# Minibinder design against a GGDEF domain-containing protein

The target is a GGDEF domain-containing protein from Eubacteriales.

Target sequence: MYNREGLIQNIEKALKEDKNKQGVDAFFILDLDHFKEINDFLGHGTGDQVLQNTAKILDQCFRKEDIVGRLGGDEFVLLIRRIDRIEAVHRMAKKLNESLCNTYEKDGQRIQISASIGIALGQAETESFEKLYEKADEALYEVKREQKNGYKIYEGQSRV

Starting binder sequence: SLSEEARKDVAKELREIMEKQLKLNPGKSIKEVAEETLKNIESGLFLAFDILYNRYKDKLGVDEEEFKEIVKELLREVAKEMEAEQ

Predicted structure:
Amino acid sequence: MYNREGLIQNIEKALKEDKNKQGVDAFFILDLDHFKEINDFLGHGTGDQVLQNTAKILDQCFRKEDIVGRLGGDEFVLLIRRIDRIEAVHRMAKKLNESLCNTYEKDGQRIQISASIGIALGQAETESFEKLYEKADEALYEVKREQKNGYKIYEGQSRV
Amino acid sequence: SLSEEARKDVAKELREIMEKQLKLNPGKSIKEVAEETLKNIESGLFLAFDILYNRYKDKLGVDEEEFKEIVKELLREVAKEMEAEQ
């Protein structure tokens, strides 16, 4: 799993190298709900366990062309390449939400970790990391505003 | 046939996934990575499954449970081939 600088560099390189390829890419931003509370109430040792468990789940069984990494803190990104059908995106997002929902307990305090996921779809030849990030981050914001522990795919919010 | 071509394409994808996992886990053997991947396929944690299923289901003429069994079969075959190359 990449750190922030390596992650961005690899995503930008992948987008440039595949500019003439067919298919849709899905860019995920994953944010762990209540992670600050874990650190504050259950300690940084437990917080590190949460991050390690999340990384382990995210590292499992991706295709060669997919990129997974951590931006920092409790924020992770995935670039899933060349998706034929949007149904695959929905199924992956649901599996991630289910896999990352866990309860931690210490000294009678219980804190549920879950994930809020924002997703942007795009084609490599027309999208950059910054554009994909902005769209996925907007979708992520909507998930967090509503109830957290869910996902949304950016749909483009043209007001006018 | 289209089905035979699709099986070869799935096997190629699985081999590339195995190679990636070995690079991410330099202390693990081919057998260990294959066994972990099989467990993830069975438990629903094999995140590439949905991409592969939607790409190949029509060419193979299979539903999701049938595809899962095909992927497990092919993964075992790929692992044996990779071990033989060591």

All structures here are models, and every effect on binding is a prediction drawn from them, not a measurement.

## Round 1: Ser1Gly/Asn54Leu

Binder Ser1, at the N-terminus, has no stable contact with the target, while Asn54 in helix 3 rests against target Arg85. Predicted binding is greatly improved, and this variant becomes the working design.

Gly1 stays clear of the target, but Leu54 reaches target Glu87 and Ala88 as well as Arg85. Binder Tyr53 also comes to lie against target Arg91. Leucine probably suits the alanine methyl group and the aliphatic stems of the charged residues better than an amide does, although neither change is tested alone.

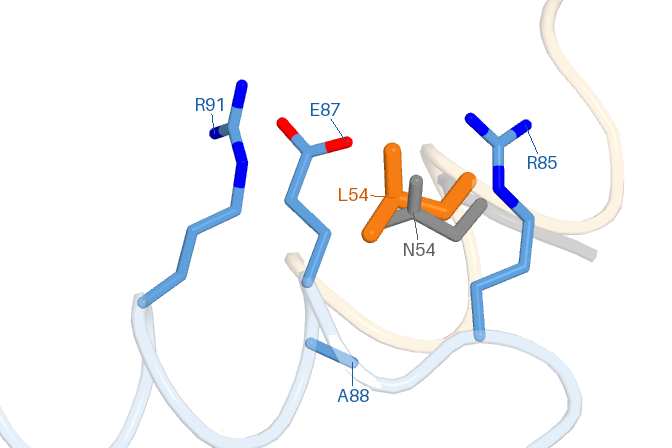
Asn54Leu is shown with target Arg85, Glu87, Ala88 and Arg91, with the old side chain in gray, the new one in orange and target residues in blue. In every panel, a dashed line is a polar contact in that particular model; the text goes by what most predictions agree on, which may be fewer bonds.

## Round 2: Lys28Thr/Tyr53Pro

Binder Lys28 lies in a loop without lasting target contact, and Tyr53 in helix 3 leans on target Arg91. The variant scores far below the working design and is dropped.

The model cannot place this binder reliably, so no new contacts can be described. Proline removes the aromatic ring and lacks the backbone NH that a helix needs, making it the likelier cause, though the threonine may contribute.

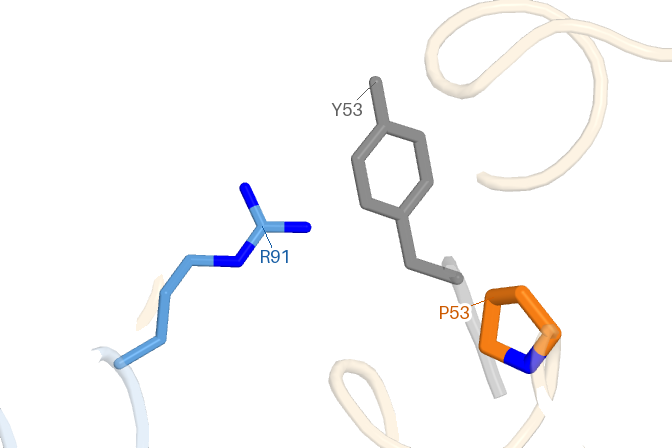
Tyr53Pro is shown with target Arg91.

## Round 3: Glu64Met

Glu64, in binder helix 4, forms a salt bridge with target Arg91. The change is expected to hurt binding and is not kept.

Met64 only grazes the arginine, and binder Tyr53 loses its contact with the same residue. The glutamate may both pair with the charge of Arg91 and hold it against the tyrosine, which a neutral side chain would do less well.

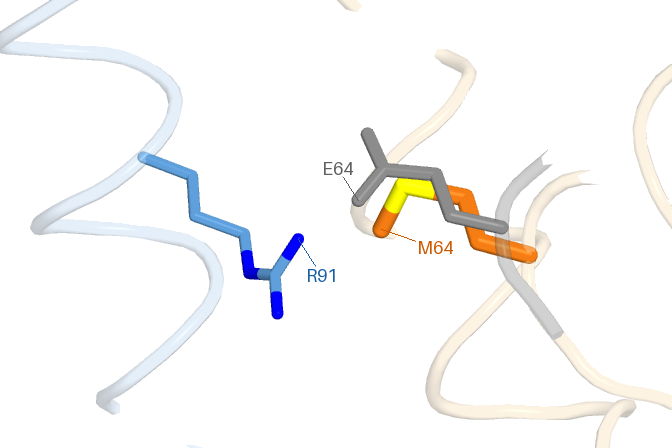
Glu64Met is shown with target Arg91.

## Round 4: Asn40Asp

In the working design, Asn40 of binder helix 2 hydrogen-bonds to target Gln60. The aspartate variant ranks lower, so asparagine stays.

Asp40 touches target Cys61 but makes no hydrogen bond to Gln60, and binder Leu47 loses contact with target Lys95. Since the side chains are nearly the same size, the likely cost is the exchange of a hydrogen-bond donor for a negative charge.

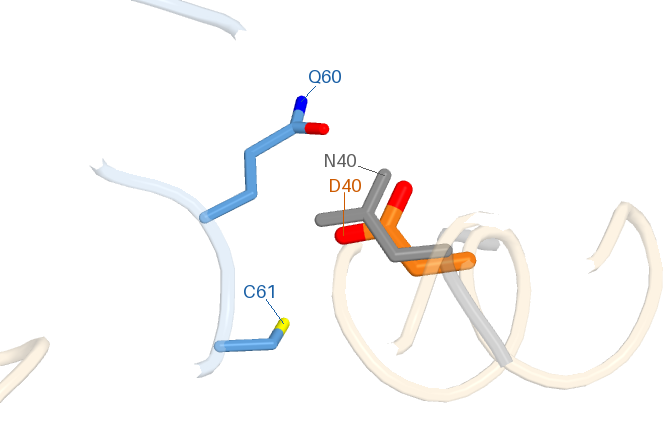
Asn40Asp is shown with target Gln60 and Cys61.

## Round 5: Tyr53Gly

This round changes only binder Tyr53, the helix 3 residue lying against target Arg91. The change is predicted to be severely damaging and is discarded.

As with proline, no dependable binding arrangement emerges. Tyr53Gly isolates the effect to this position, but not to one cause: glycine and proline each remove the ring, and each tends to destabilize a helix.

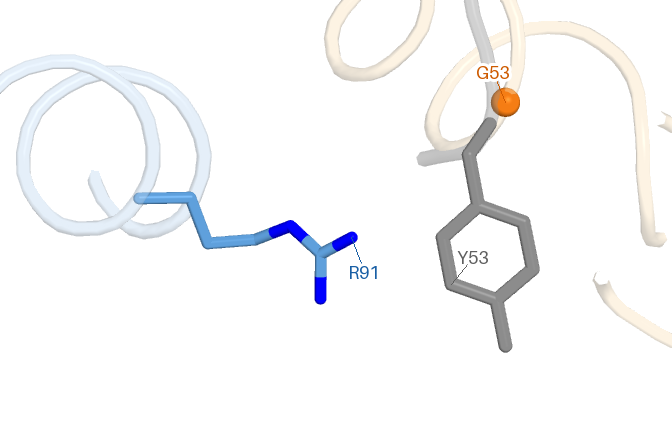
Tyr53Gly is shown with target Arg91.

## Round 6: Glu16Asp

Glu16, in binder helix 1, touches target Lys64 and sits near the like charge of target Glu65. Predicted binding is essentially unchanged, and the working design retains glutamate.

Asp16 keeps the Lys64 contact and is no longer close to Glu65. Any relief of repulsion appears too small to matter, suggesting that either acidic side chain serves here.

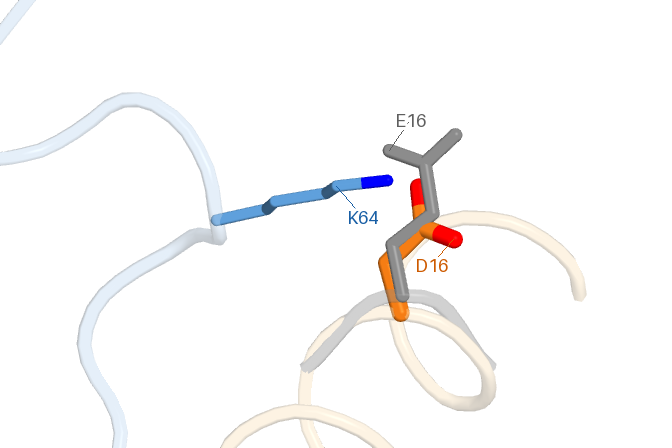
Glu16Asp is shown with target Lys64.

## Round 7: Lys20Met/Arg55Lys

Binder Lys20, in helix 1, hydrogen-bonds to the backbone of target Arg63 and Asp66 and touches Lys64. Binder Arg55, in helix 3, forms a salt bridge with target Asp84 and a hydrogen bond to the Arg82 backbone, while lying near the like charge of Arg63. The pair scores below the working design and is not adopted.

Met20 lies along target Phe62, Arg63 and Lys64 without the hydrogen bonds, and Lys55 makes only marginal contact with Asp84. Either loss could explain the result: methionine has no side-chain donor, and lysine lacks the reach and broad bonding edge of arginine.

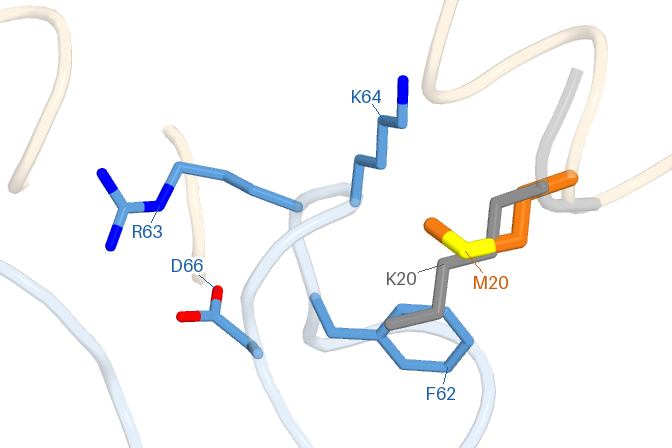
Lys20Met is shown with target Phe62, Arg63, Lys64 and Asp66.

## Round 8: Lys28Tyr/Ala48Glu

Binder Lys28 has no persistent partner on the target. Ala48, at the start of helix 3, makes a backbone-to-backbone hydrogen bond with target Cys61 and touches Arg63. Predicted binding is sharply reduced, and neither change is carried forward.

Tyr28 likewise has no stable contact. Glu48 meets target Phe62 and gains a salt bridge with Arg63, but it approaches the like charge of Asp66 and loses the Cys61 hydrogen bond. Binder Glu16 also parts from target Lys64. The larger side chain at 48 plausibly forces the backbones apart, although the pairing prevents a firm assignment.

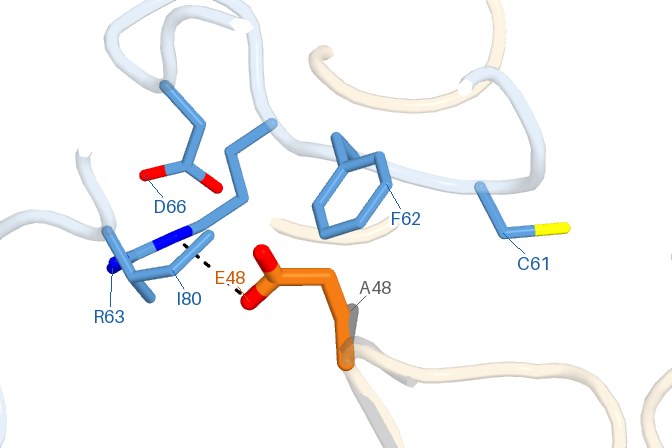
Ala48Glu is shown with target Cys61, Phe62, Arg63, Asp66 and Ile80.

## Round 9: Glu13Gln/Leu47Glu

Glu13, in binder helix 1, sits near the like charge of target Glu65. Leu47, in the loop before helix 3, contacts target Phe62, Lys95 and Leu96 and shares a backbone hydrogen bond with Cys61. Together the changes are predicted to be damaging, and the working design stands.

Gln13 brushes target Arg63 and Glu65. Glu47 retains the backbone bond and the Phe62 contact but loses Lys95 and Leu96. A carboxylate probably fits this largely nonpolar site poorly, outweighing any benefit from removing the charge at 13.

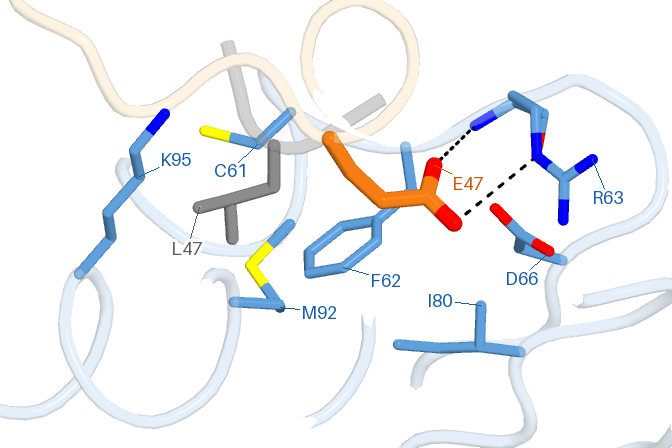
Leu47Glu is shown with target Cys61, Phe62, Arg63, Asp66, Ile80, Met92 and Lys95.

## Round 10: Leu47Phe

Binder Leu47, which lies against target Phe62, Lys95 and Leu96 and bonds to the Cys61 backbone, is now changed alone. The variant ranks far higher and becomes the working design.

Phe47 preserves those interactions and extends to target Ile57 and Gln60. Binder Ile17 and Gln21 also meet target Cys61, with Gln21 hydrogen-bonding to its backbone. The ring appears to fill the hydrophobic site more completely than leucine, and may help seat helix 1 against the target loop.

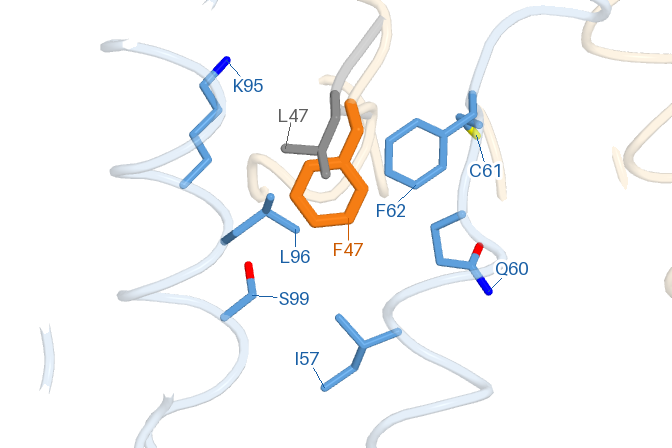
Leu47Phe is shown with target Ile57, Gln60, Cys61, Phe62, Lys95, Leu96 and Ser99.

## Round 11: Leu54Phe

Leu54, in binder helix 3, covers target Arg85, Glu87 and Ala88. The change is predicted to be tolerated, with no clear gain, so leucine remains.

Phe54 keeps these partners and adds target Arg91, while binder Ile51 picks up target Ile80. The contacts alone do not explain why the added packing brings no advantage. Leucine may already cover the useful nonpolar surface.

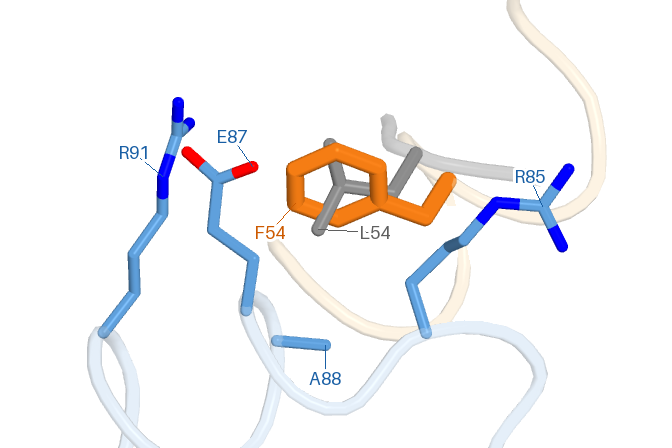
Leu54Phe is shown with target Arg85, Glu87, Ala88 and Arg91.

## Round 12: Ile17Phe/Leu54Gln

Binder Ile17, in helix 1, touches target Cys61 and Arg63, and Leu54 lies over target Arg85, Glu87 and Ala88. This combination is expected to hurt binding substantially and is set aside.

Phe17 contacts target Gln60, Cys61 and Phe62, while binder Gln21 loses its hold on Cys61. Gln54 keeps Arg85 and Ala88 but not Glu87. The ring may displace helix 1, and an amide at 54 may fit poorly, as suspected for the original asparagine. The effects cannot be separated.

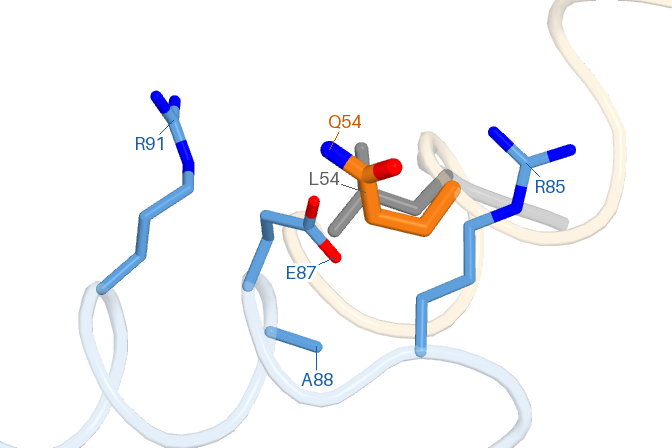
Leu54Gln is shown with target Arg85, Glu87, Ala88 and Arg91.

## Round 13: Lys20Ile/Phe47Asp

Binder Lys20 donates hydrogen bonds to the backbone of target Arg63 and Asp66. Phe47 sits among target Ile57, Gln60, Phe62, Lys95 and Leu96, with its backbone bonded to Cys61. The variant scores far below the working design and is not retained.

Its placement on the target is too uncertain to assign contacts. Isoleucine cannot supply the lysine's hydrogen bonds, and aspartate offers a short, charged group to a hydrophobic site. Either could be responsible, in line with rounds 7 and 9.

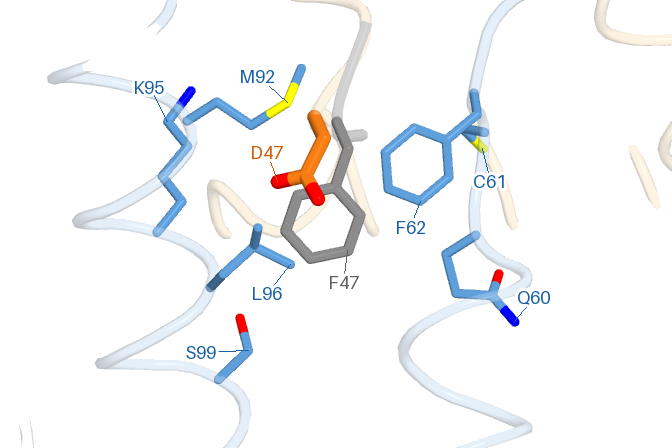
Phe47Asp, with the variant superimposed on the earlier design's pose, is shown with target Gln60, Cys61, Phe62, Met92, Lys95, Leu96 and Ser99.

## Round 14: Leu45Val/Phe46Arg

Both residues lie in the binder loop before helix 3. Leu45 lightly touches target Ile57, Gln60, Cys61 and Ser99, and Phe46 rests on Cys61. Predicted binding is greatly reduced, leaving the working design as it is.

Val45 skims only Gln60 and Ser99, while Arg46 still reaches Cys61. Binder Gln21 and Asn40 lose their hydrogen bonds to target Cys61 and Gln60, respectively. The original hydrophobic pair may support the binder's shape around this target loop, though neither change can be singled out.

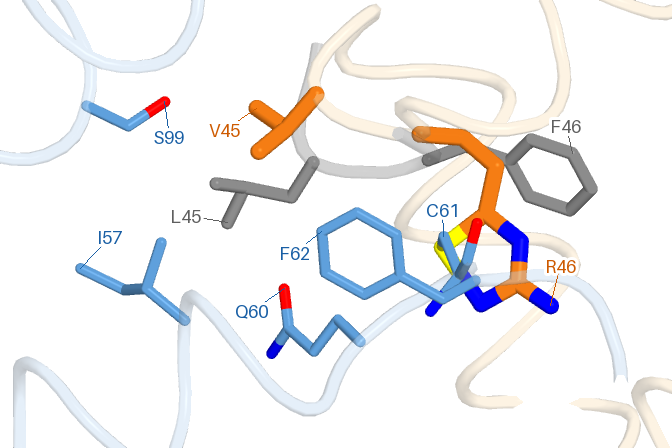
Leu45Val/Phe46Arg is shown with target Ile57, Gln60, Cys61, Phe62 and Ser99.

## Round 15: Ala48Met

Binder Ala48, in helix 3, touches target Phe62 and forms a backbone hydrogen bond with Cys61. The methionine variant ranks much lower, so alanine is kept.

Met48 contacts target Phe62 and Arg63, but the backbone bond disappears, as do the contacts of binder Gln21 with target Cys61. A new salt bridge between binder Asp58 and target Arg85 does not compensate. Because glutamate and methionine both lose the same backbone bond, size is a likelier problem than charge.

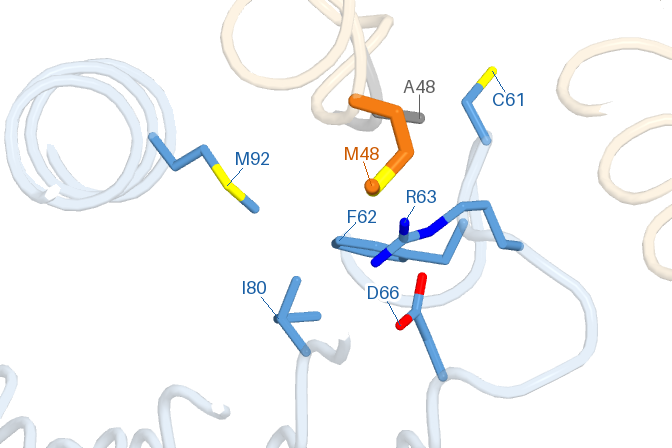
Ala48Met is shown with target Cys61, Phe62, Arg63, Asp66, Ile80 and Met92.

## Round 16: Lys20Asp/Lys57Tyr

Binder Lys20 bonds to the backbone of target Arg63 and Asp66, and Lys57 in helix 3 lies near the like charge of target Arg85. Predicted binding is reduced, and the changes are not kept.

Tyr57 hydrogen-bonds to Arg85, but Asp20 merely touches target Lys64, and binder Gln21 loses its hydrogen bond to target Cys61. Loss of the lysine's backbone bonds probably outweighs the new interaction. Every variant lacking Lys20 ranks lower, although each carries a second change.

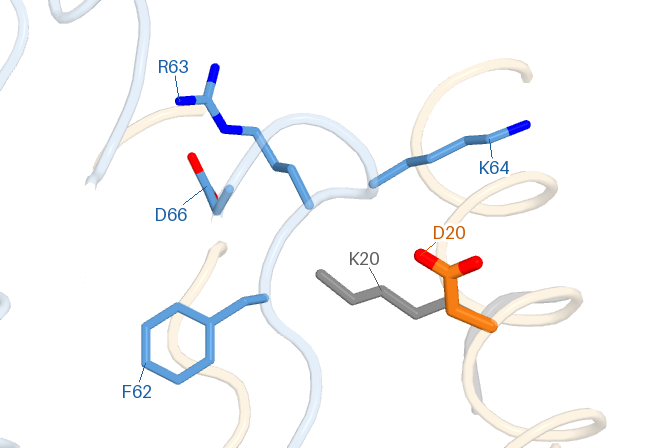
Lys20Asp is shown with target Phe62, Arg63, Lys64 and Asp66.

## Final design

The best design is that of round 10, carrying Ser1Gly/Leu47Phe/Asn54Leu. It ranks far above the starting binder, and its interface is modeled with confidence.

Final binder sequence: GLSEEARKDVAKELREIMEKQLKLNPGKSIKEVAEETLKNIESGLFFAFDILYLRYKDKLGVDEEEFKEIVKELLREVAKEMEAEQ

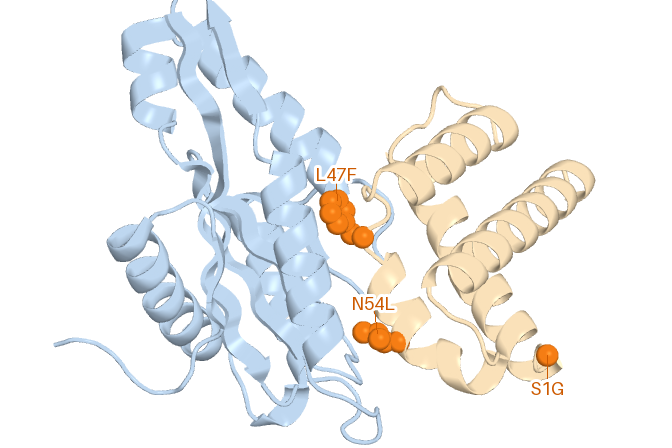
The final complex is shown with the target in pale blue, the binder in pale orange and the side chains that differ from the start as orange spheres.

## What the predictions favor

The predictions favor a binder that fits closely around the target loop from Gln60 to Asp66. Binder position 47 is best served by a large hydrophobic side chain, with phenylalanine filling the site formed by target Ile57, Phe62, Lys95 and Leu96. Position 48 should stay small so that its backbone can bond to target Cys61. Asn40 supplies a neutral amide for target Gln60, and Gln21 does the same for the Cys61 backbone. Paired changes also support, less directly, keeping the Lys20 donor and the hydrophobic Ile17, Leu45 and Phe46.

Along target Asp84 to Arg91, the models favor leucine or phenylalanine at binder position 54, tyrosine at 53 and an acidic residue at 64 to pair with Arg91. Binder Arg55 appears well matched to target Asp84, though it is never changed alone. Binder Asp50 forms salt bridges with target Arg91 and Lys95, and Ile51 contacts target Arg63 and Met92, but neither is varied.

The predictions argue against bulk at binder position 48, proline or glycine at 53 and aspartate at 40. With less certainty, they also disfavor acidic residues at 47 and amides at 54. A new salt bridge or side-chain contact is not expected to compensate for lost hydrogen bonds to the backbone of the target loop.